The nanobody covered a surface of a glutaredoxin domain-containing protein from Halobacillus made up of a short strand, the edge of a neighboring strand, several loops and parts of nearby helices. The structures here were models, and every effect on binding came from a calculation on the interface rather than from an experiment.

Target sequence: MNVLYTIDGCHMCAEARKSLLDRHIPFKEVNLFRTPGAQKQLKERFGEVYVPVVLTSAASIKGKEIFTHSFHSITNK

Starting nanobody: QVQLVESGGGLVQAGGSLRLSCAASGASISLFDVTWFRQAPGKEREFVAAVRKIGNTTTYLPSVKGRFTISRDNAKNTVYLQMSSLKPEDTAVYYCGGLLAVPYDPGLIRVYWGQGTQVTVSS

Residues are numbered sequentially along each chain, not by an antibody scheme. At the start, the binder's CDR3 ran along the target strand from Val49 to Val51 and reached toward Lys64. From the binder's framework, Phe37 and Trp113 rested on target Phe33, and Glu44 formed a salt bridge with target Arg34. Each candidate was made from the best design so far and compared with it.

## Candidate 1: V111D

V111D, in CDR3, was predicted to be very harmful. The binder's Val111 had packed against target Ile7, Val49 and Val51 while making a backbone hydrogen bond to Val49. With aspartate there, no reliable binding pose emerged. Burying a charge among these hydrophobic side chains was probably too costly, and the starting design was retained.

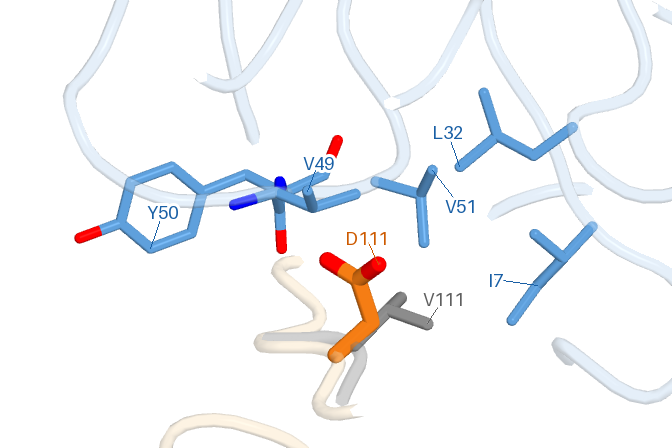
V111D laid onto the earlier design's pose near target Ile7, Val49 and Val51, with the old side chain gray, the new one orange and target residues blue. Here and below, any dashes link polar atoms that lie close in one sampled model; the text follows the consensus of the predictions, so the two can differ.

## Candidate 2: R110W

The neighboring CDR3 mutation, R110W, was expected to hurt badly. Binder Arg110 had lain against target Glu48 and Tyr50 and formed a salt bridge with Glu48. The tryptophan variant could not be placed on the target with confidence. A rigid, uncharged ring cannot pair with glutamate as arginine does, which may explain why. The mutation was dropped.

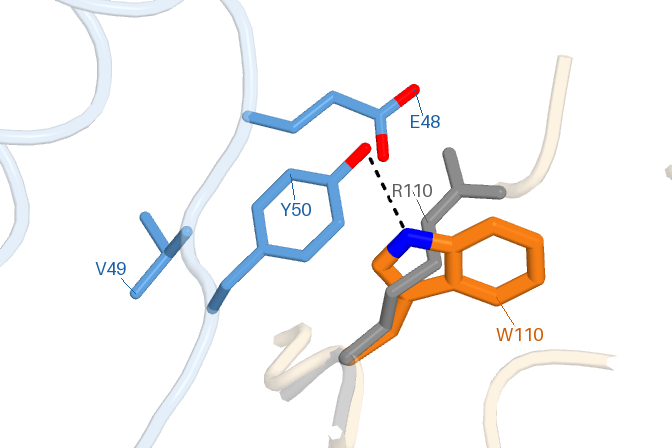
R110W beside target Glu48, Val49 and Tyr50.

## Candidate 3: I109P and V111F

Together, I109P and V111F in CDR3 were computed to be unfavorable. Binder Ile109 had packed on target Val51 and hydrogen-bonded to it backbone to backbone, as Val111 did with Val49. The double mutant's pose was too uncertain to yield contacts. Proline lacks the backbone NH used in strand pairing, and phenylalanine may have been too large for the valine's space, but neither could be blamed alone. Neither was kept.

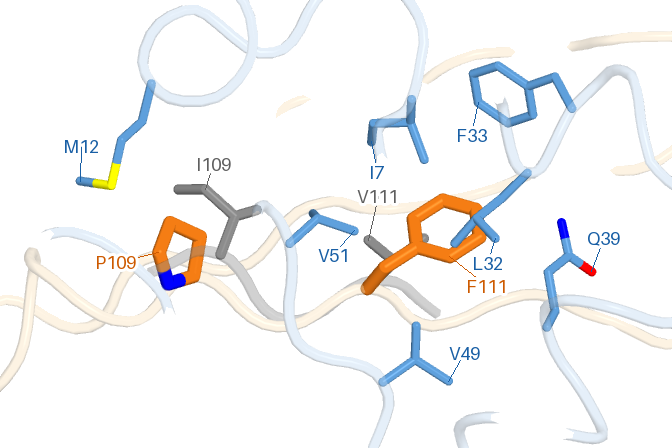
I109P and V111F with target residues including Ile7, Val49 and Val51.

## Candidate 4: T35L and I109V

Pairing T35L in CDR1 with I109V in CDR3 was predicted to be helpful. Binder Thr35 had made no consistent contact, whereas Leu35 reached target Gly9. Val109 preserved both the backbone bond and the packing with target Val51, and binder Asp105 now also packed against target Gly63 and Lys64.

Glycine leaves room for a partner's side chain, which leucine may have filled, while valine has a branched shape well suited to strands. The benefit could not be divided between the two mutations. Both were carried forward in the new best design so far.

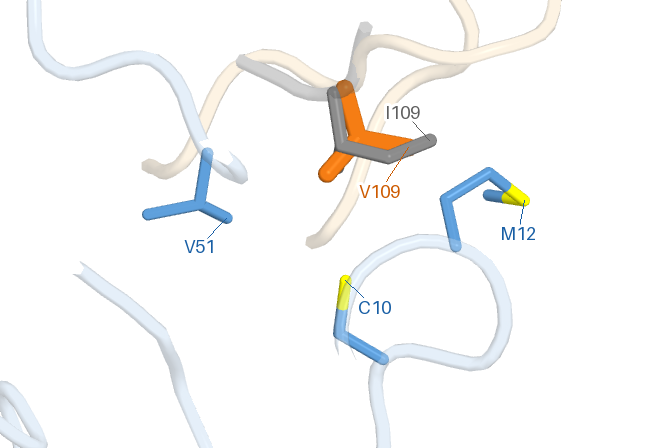
I109V near target Cys10, Met12 and Val51.

## Candidate 5: D105R

Reversing a CDR3 charge with D105R was predicted to be harmless, with no real gain. Binder Asp105 had packed on target Gly63 and Lys64 and hydrogen-bonded to the Lys64 backbone. Arg105 instead formed a salt bridge with target Glu65, while binder Pro106 took over packing and backbone bonding at Lys64. The arginine also sat close to the positive charge of target Lys62, and repulsion may have canceled the gains. Aspartate stayed for the next candidate.

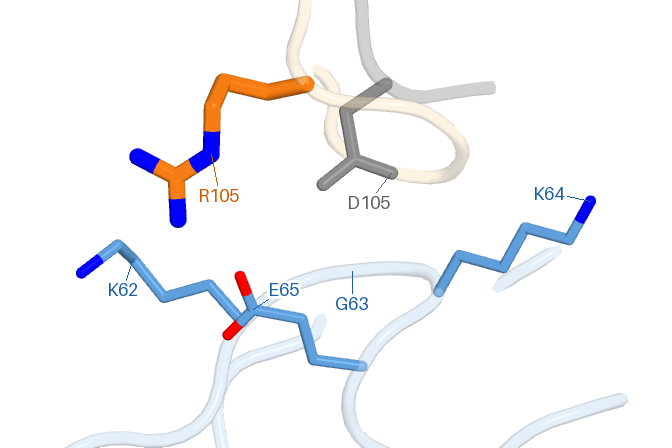
D105R beside target Lys62, Gly63, Lys64 and Glu65.

## Candidate 6: D105Y

At the same position, D105Y was computed to be favorable. In place of the aspartate's contacts with target Gly63 and Lys64, Tyr105 packed along Lys62 and Glu65 and hydrogen-bonded to Glu65. Binder Pro106 again engaged Lys64 through packing and a backbone bond.

Since arginine had produced that same Pro106 arrangement without a net gain, the advantage probably lay in the tyrosine itself. Its neutral ring could lie against both charged side chains without repelling either. This became the best design so far.

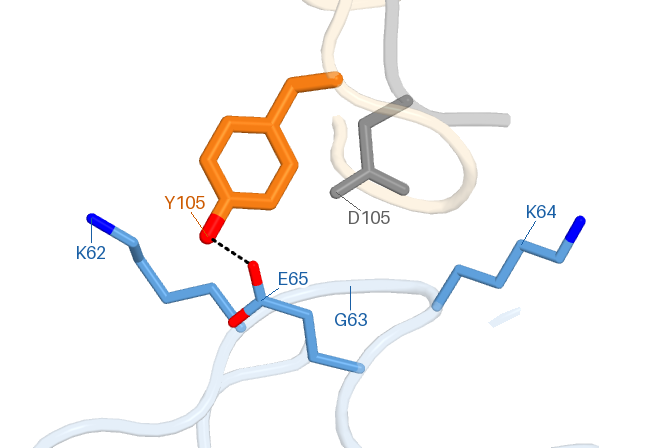
D105Y beside target Lys62, Gly63, Lys64 and Glu65.

## Candidate 7: L108I

L108I, a swap between isomers in CDR3, was expected to hurt substantially. Binder Leu108 had touched target Tyr50, Val51, Lys62 and Gly63. Isoleucine held on to all but Val51, and binder Tyr105 lost its hold on target Lys62 and Glu65. Branching closer to the backbone may have shifted the loop enough to displace the tyrosine. Leucine was retained.

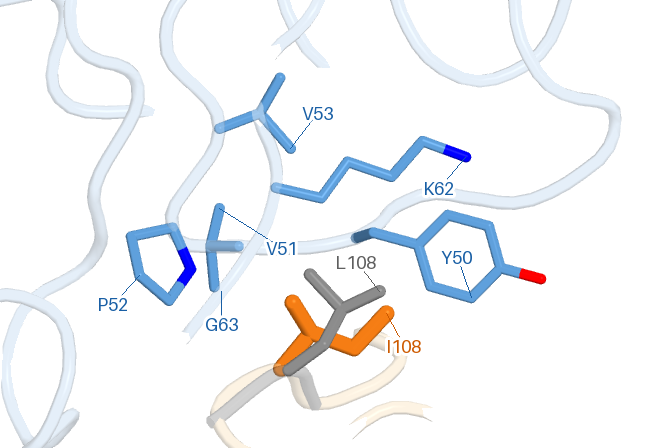
L108I among target Tyr50, Val51, Lys62 and Gly63.

## Candidate 8: R52T and V111K

The combination of R52T in CDR2 and V111K in CDR3 was computed to be strongly unfavorable. Binder Arg52 had hydrogen-bonded to the backbone of target Gly9 and had both packed on and bonded to His11. Val111 had rested against target Ile7 and Val49. No dependable pose was found for the variant. Lysine put a charge into a hydrophobic spot, recalling V111D, but the shorter threonine may also have contributed. Both were discarded.

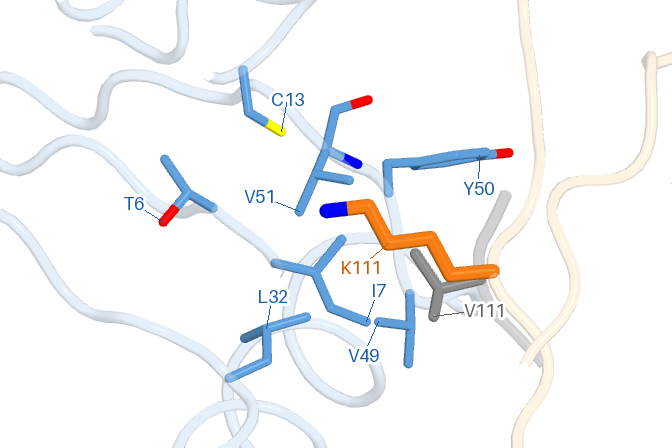
V111K laid onto the earlier design's pose near target Ile7, Leu32, Val49 and Val51.

## Candidate 9: Y112L

Y112L, in CDR3, was expected neither to help nor to hurt. Binder Tyr112 had only grazed target Glu48, and leucine made no lasting contact. This side chain apparently contributed little to the interface, and the best design so far kept its tyrosine.

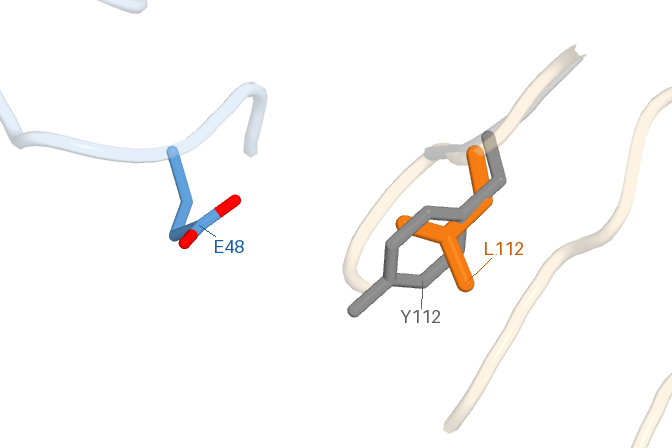
Y112L near target Glu48.

## Candidate 10: R52Y

In CDR2, R52Y was expected to help. Like the arginine before it, binder Tyr52 hydrogen-bonded to the target's Gly9 backbone and packed on His11, although the hydrogen bond to His11 disappeared. The contacts alone did not explain the gain. A stiffer aromatic side chain may have suited the histidine ring while still reaching the backbone. The mutation joined the best design so far.

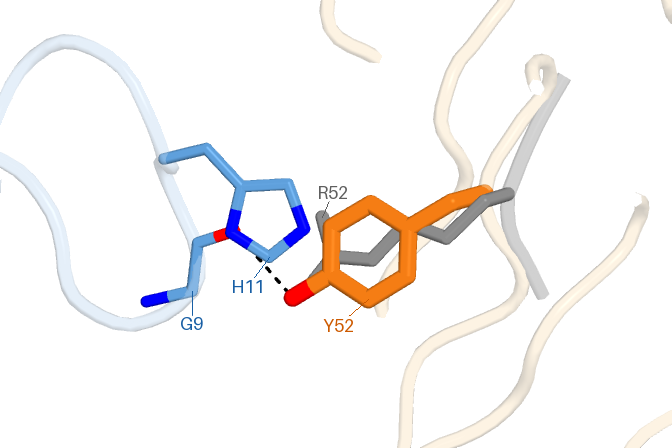
R52Y beside target Gly9 and His11.

## Candidate 11: L35W

Enlarging the CDR1 side chain with L35W was predicted to be severely harmful. Binder Trp35 contacted target Ile7 and Phe33 instead of Gly9. In the framework, Phe47 lost its packing on target Gly9, and Glu44 lost its packing on target Arg34. The bulky ring may have wedged this part of the interface apart, outweighing its own new contacts. It was not kept.

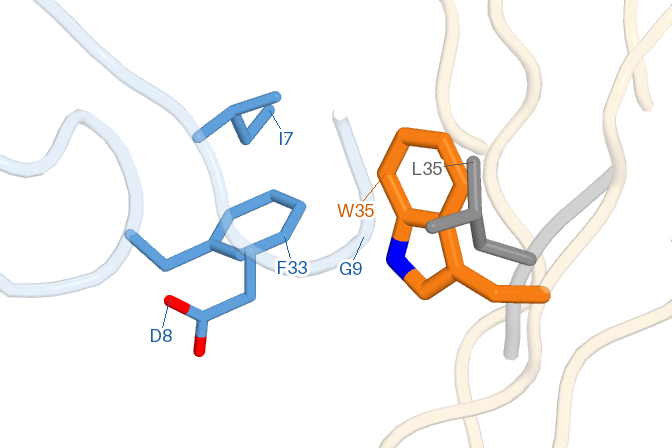
L35W among target Ile7, Asp8, Gly9 and Phe33.

## Candidate 12: P106L

P106L, in CDR3, was computed to be highly unfavorable. Binder Leu106 maintained the backbone bond with target Lys64 but did not pack against it as proline had. Binder Tyr105 gained a backbone hydrogen bond to Lys64 yet left Lys62, and the framework's packing on target Arg34 and Gly9 was lost. Proline's ring had probably held the loop in a shape that fitted the target, and it remained.

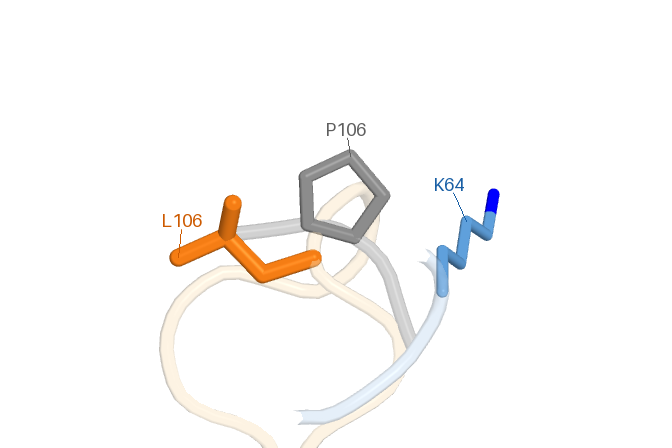
P106L beside target Lys64.

## Candidate 13: L108P

Introducing proline into CDR3 with L108P was predicted to be harmful. Binder Pro108 still touched target Tyr50, Lys62 and Gly63, but not Val51. Binder Tyr105 lost its packing on Lys62 and its bond to Glu65, while Pro106 moved its packing from target Lys64 to Lys62. As with isoleucine, losing leucine's shape seemed to disturb the surrounding loop, though the contacts did not show why proline cost less. Leu108 stayed.

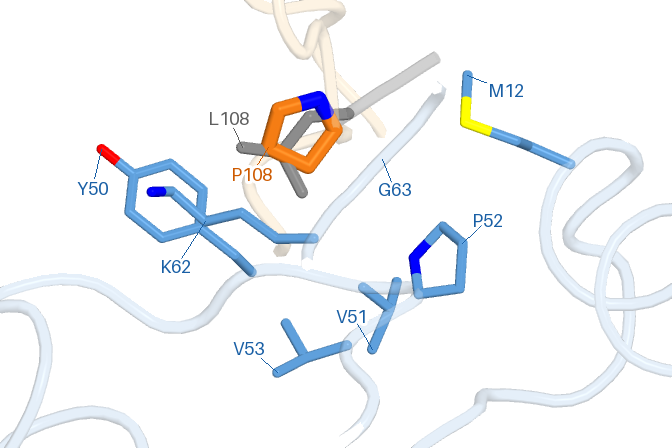
L108P among target Tyr50, Val51, Lys62 and Gly63.

## Candidate 14: G107V

Adding a side chain through G107V in CDR3 was expected to hurt a great deal. Binder Gly107 had only brushed target Met12, Val51, Pro52, Gly63 and Lys64. Valine packed against Met12, Pro52, Gly63, Lys64 and Phe67, but binder Tyr105 lost both its packing and its hydrogen bond with target Glu65. Despite the added packing, the loop probably needed glycine's small size or backbone freedom to settle here. The mutation was dropped.

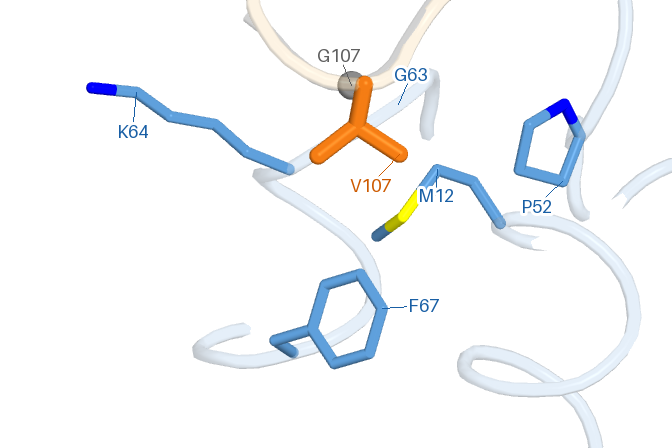
G107V among target Met12, Pro52, Gly63, Lys64 and Phe67.

## Candidate 15: L108Y and R110Y

The CDR3 pair L108Y and R110Y was computed to be markedly unfavorable. Binder Tyr108, like the other replacements for leucine, missed target Val51. Tyr110 still packed on target Glu48 and Tyr50 but could not form the salt bridge. Binder Val102 also lost contact with Tyr50, and framework packing on target Arg34 and Gly9 disappeared. Earlier single mutations at each position had been predicted to be harmful, so either could have contributed. Neither was carried forward.

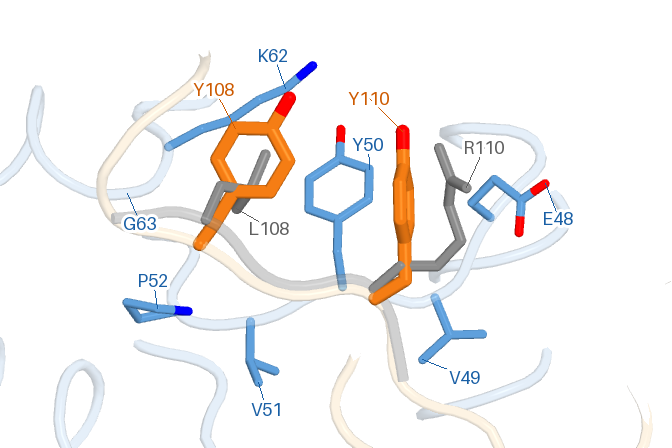
L108Y and R110Y near target Glu48, Tyr50, Val51, Lys62 and Gly63.

## Candidate 16: L35V and Y52K

L35V in CDR1 with Y52K in CDR2 was predicted to be very harmful. Binder Val35 still reached target Gly9, but Lys52 lacked tyrosine's bond to the Gly9 backbone and only skimmed His11. Binder Glu44 and Phe47 again lost their packing on target Arg34 and Gly9, respectively. A looser hold on this loop was a plausible cause, although the two mutations were not separated. Both were discarded.

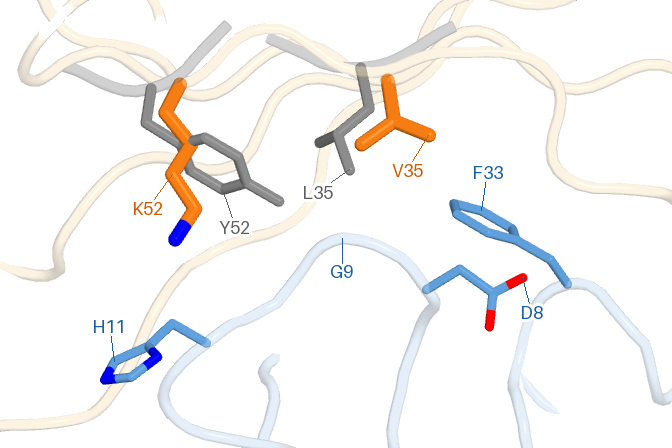
L35V and Y52K near target Asp8, Gly9, His11 and Phe33.

## The resulting design

The best design overall was candidate 10, carrying T35L, R52Y, D105Y and I109V. It was predicted to bind far better than the starting nanobody, and its interface was modelled with confidence.

Final sequence: QVQLVESGGGLVQAGGSLRLSCAASGASISLFDVLWFRQAPGKEREFVAAVYKIGNTTTYLPSVKGRFTISRDNAKNTVYLQMSSLKPEDTAVYYCGGLLAVPYYPGLVRVYWGQGTQVTVSS

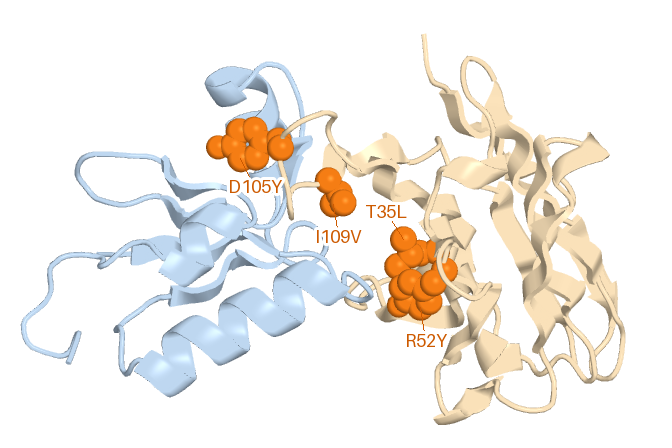
The whole final complex, with the target pale blue, the binder pale orange and the side chains that differ from the start as orange spheres.

## What the predictions favored

The predictions favored a CDR3 paired backbone to backbone with target Val49 and Val51, using compact hydrophobic residues at binder positions 109 and 111. Between them, Arg110 supplied a positive partner for target Glu48. The preceding loop did best with a neutral, hydrogen-bonding Tyr105 against target Lys62 and Glu65, Pro106 at Lys64, glycine at 107, and leucine at 108 reaching Val51.

Around target Gly9 and His11, the preferred binder residues were the medium-sized Leu35 and the aromatic Tyr52. Framework Phe37 and Trp113 covered target Phe33 in both the starting and final models, with Glu44 paired to target Arg34, though these positions were never varied.

The predictions argued against charge at binder position 111, aromatic replacements for Arg110, extra bulk at 35 or 107, and replacing Pro106 or Leu108. New packing at one position was no guarantee of a predicted gain when neighboring residues lost their contacts.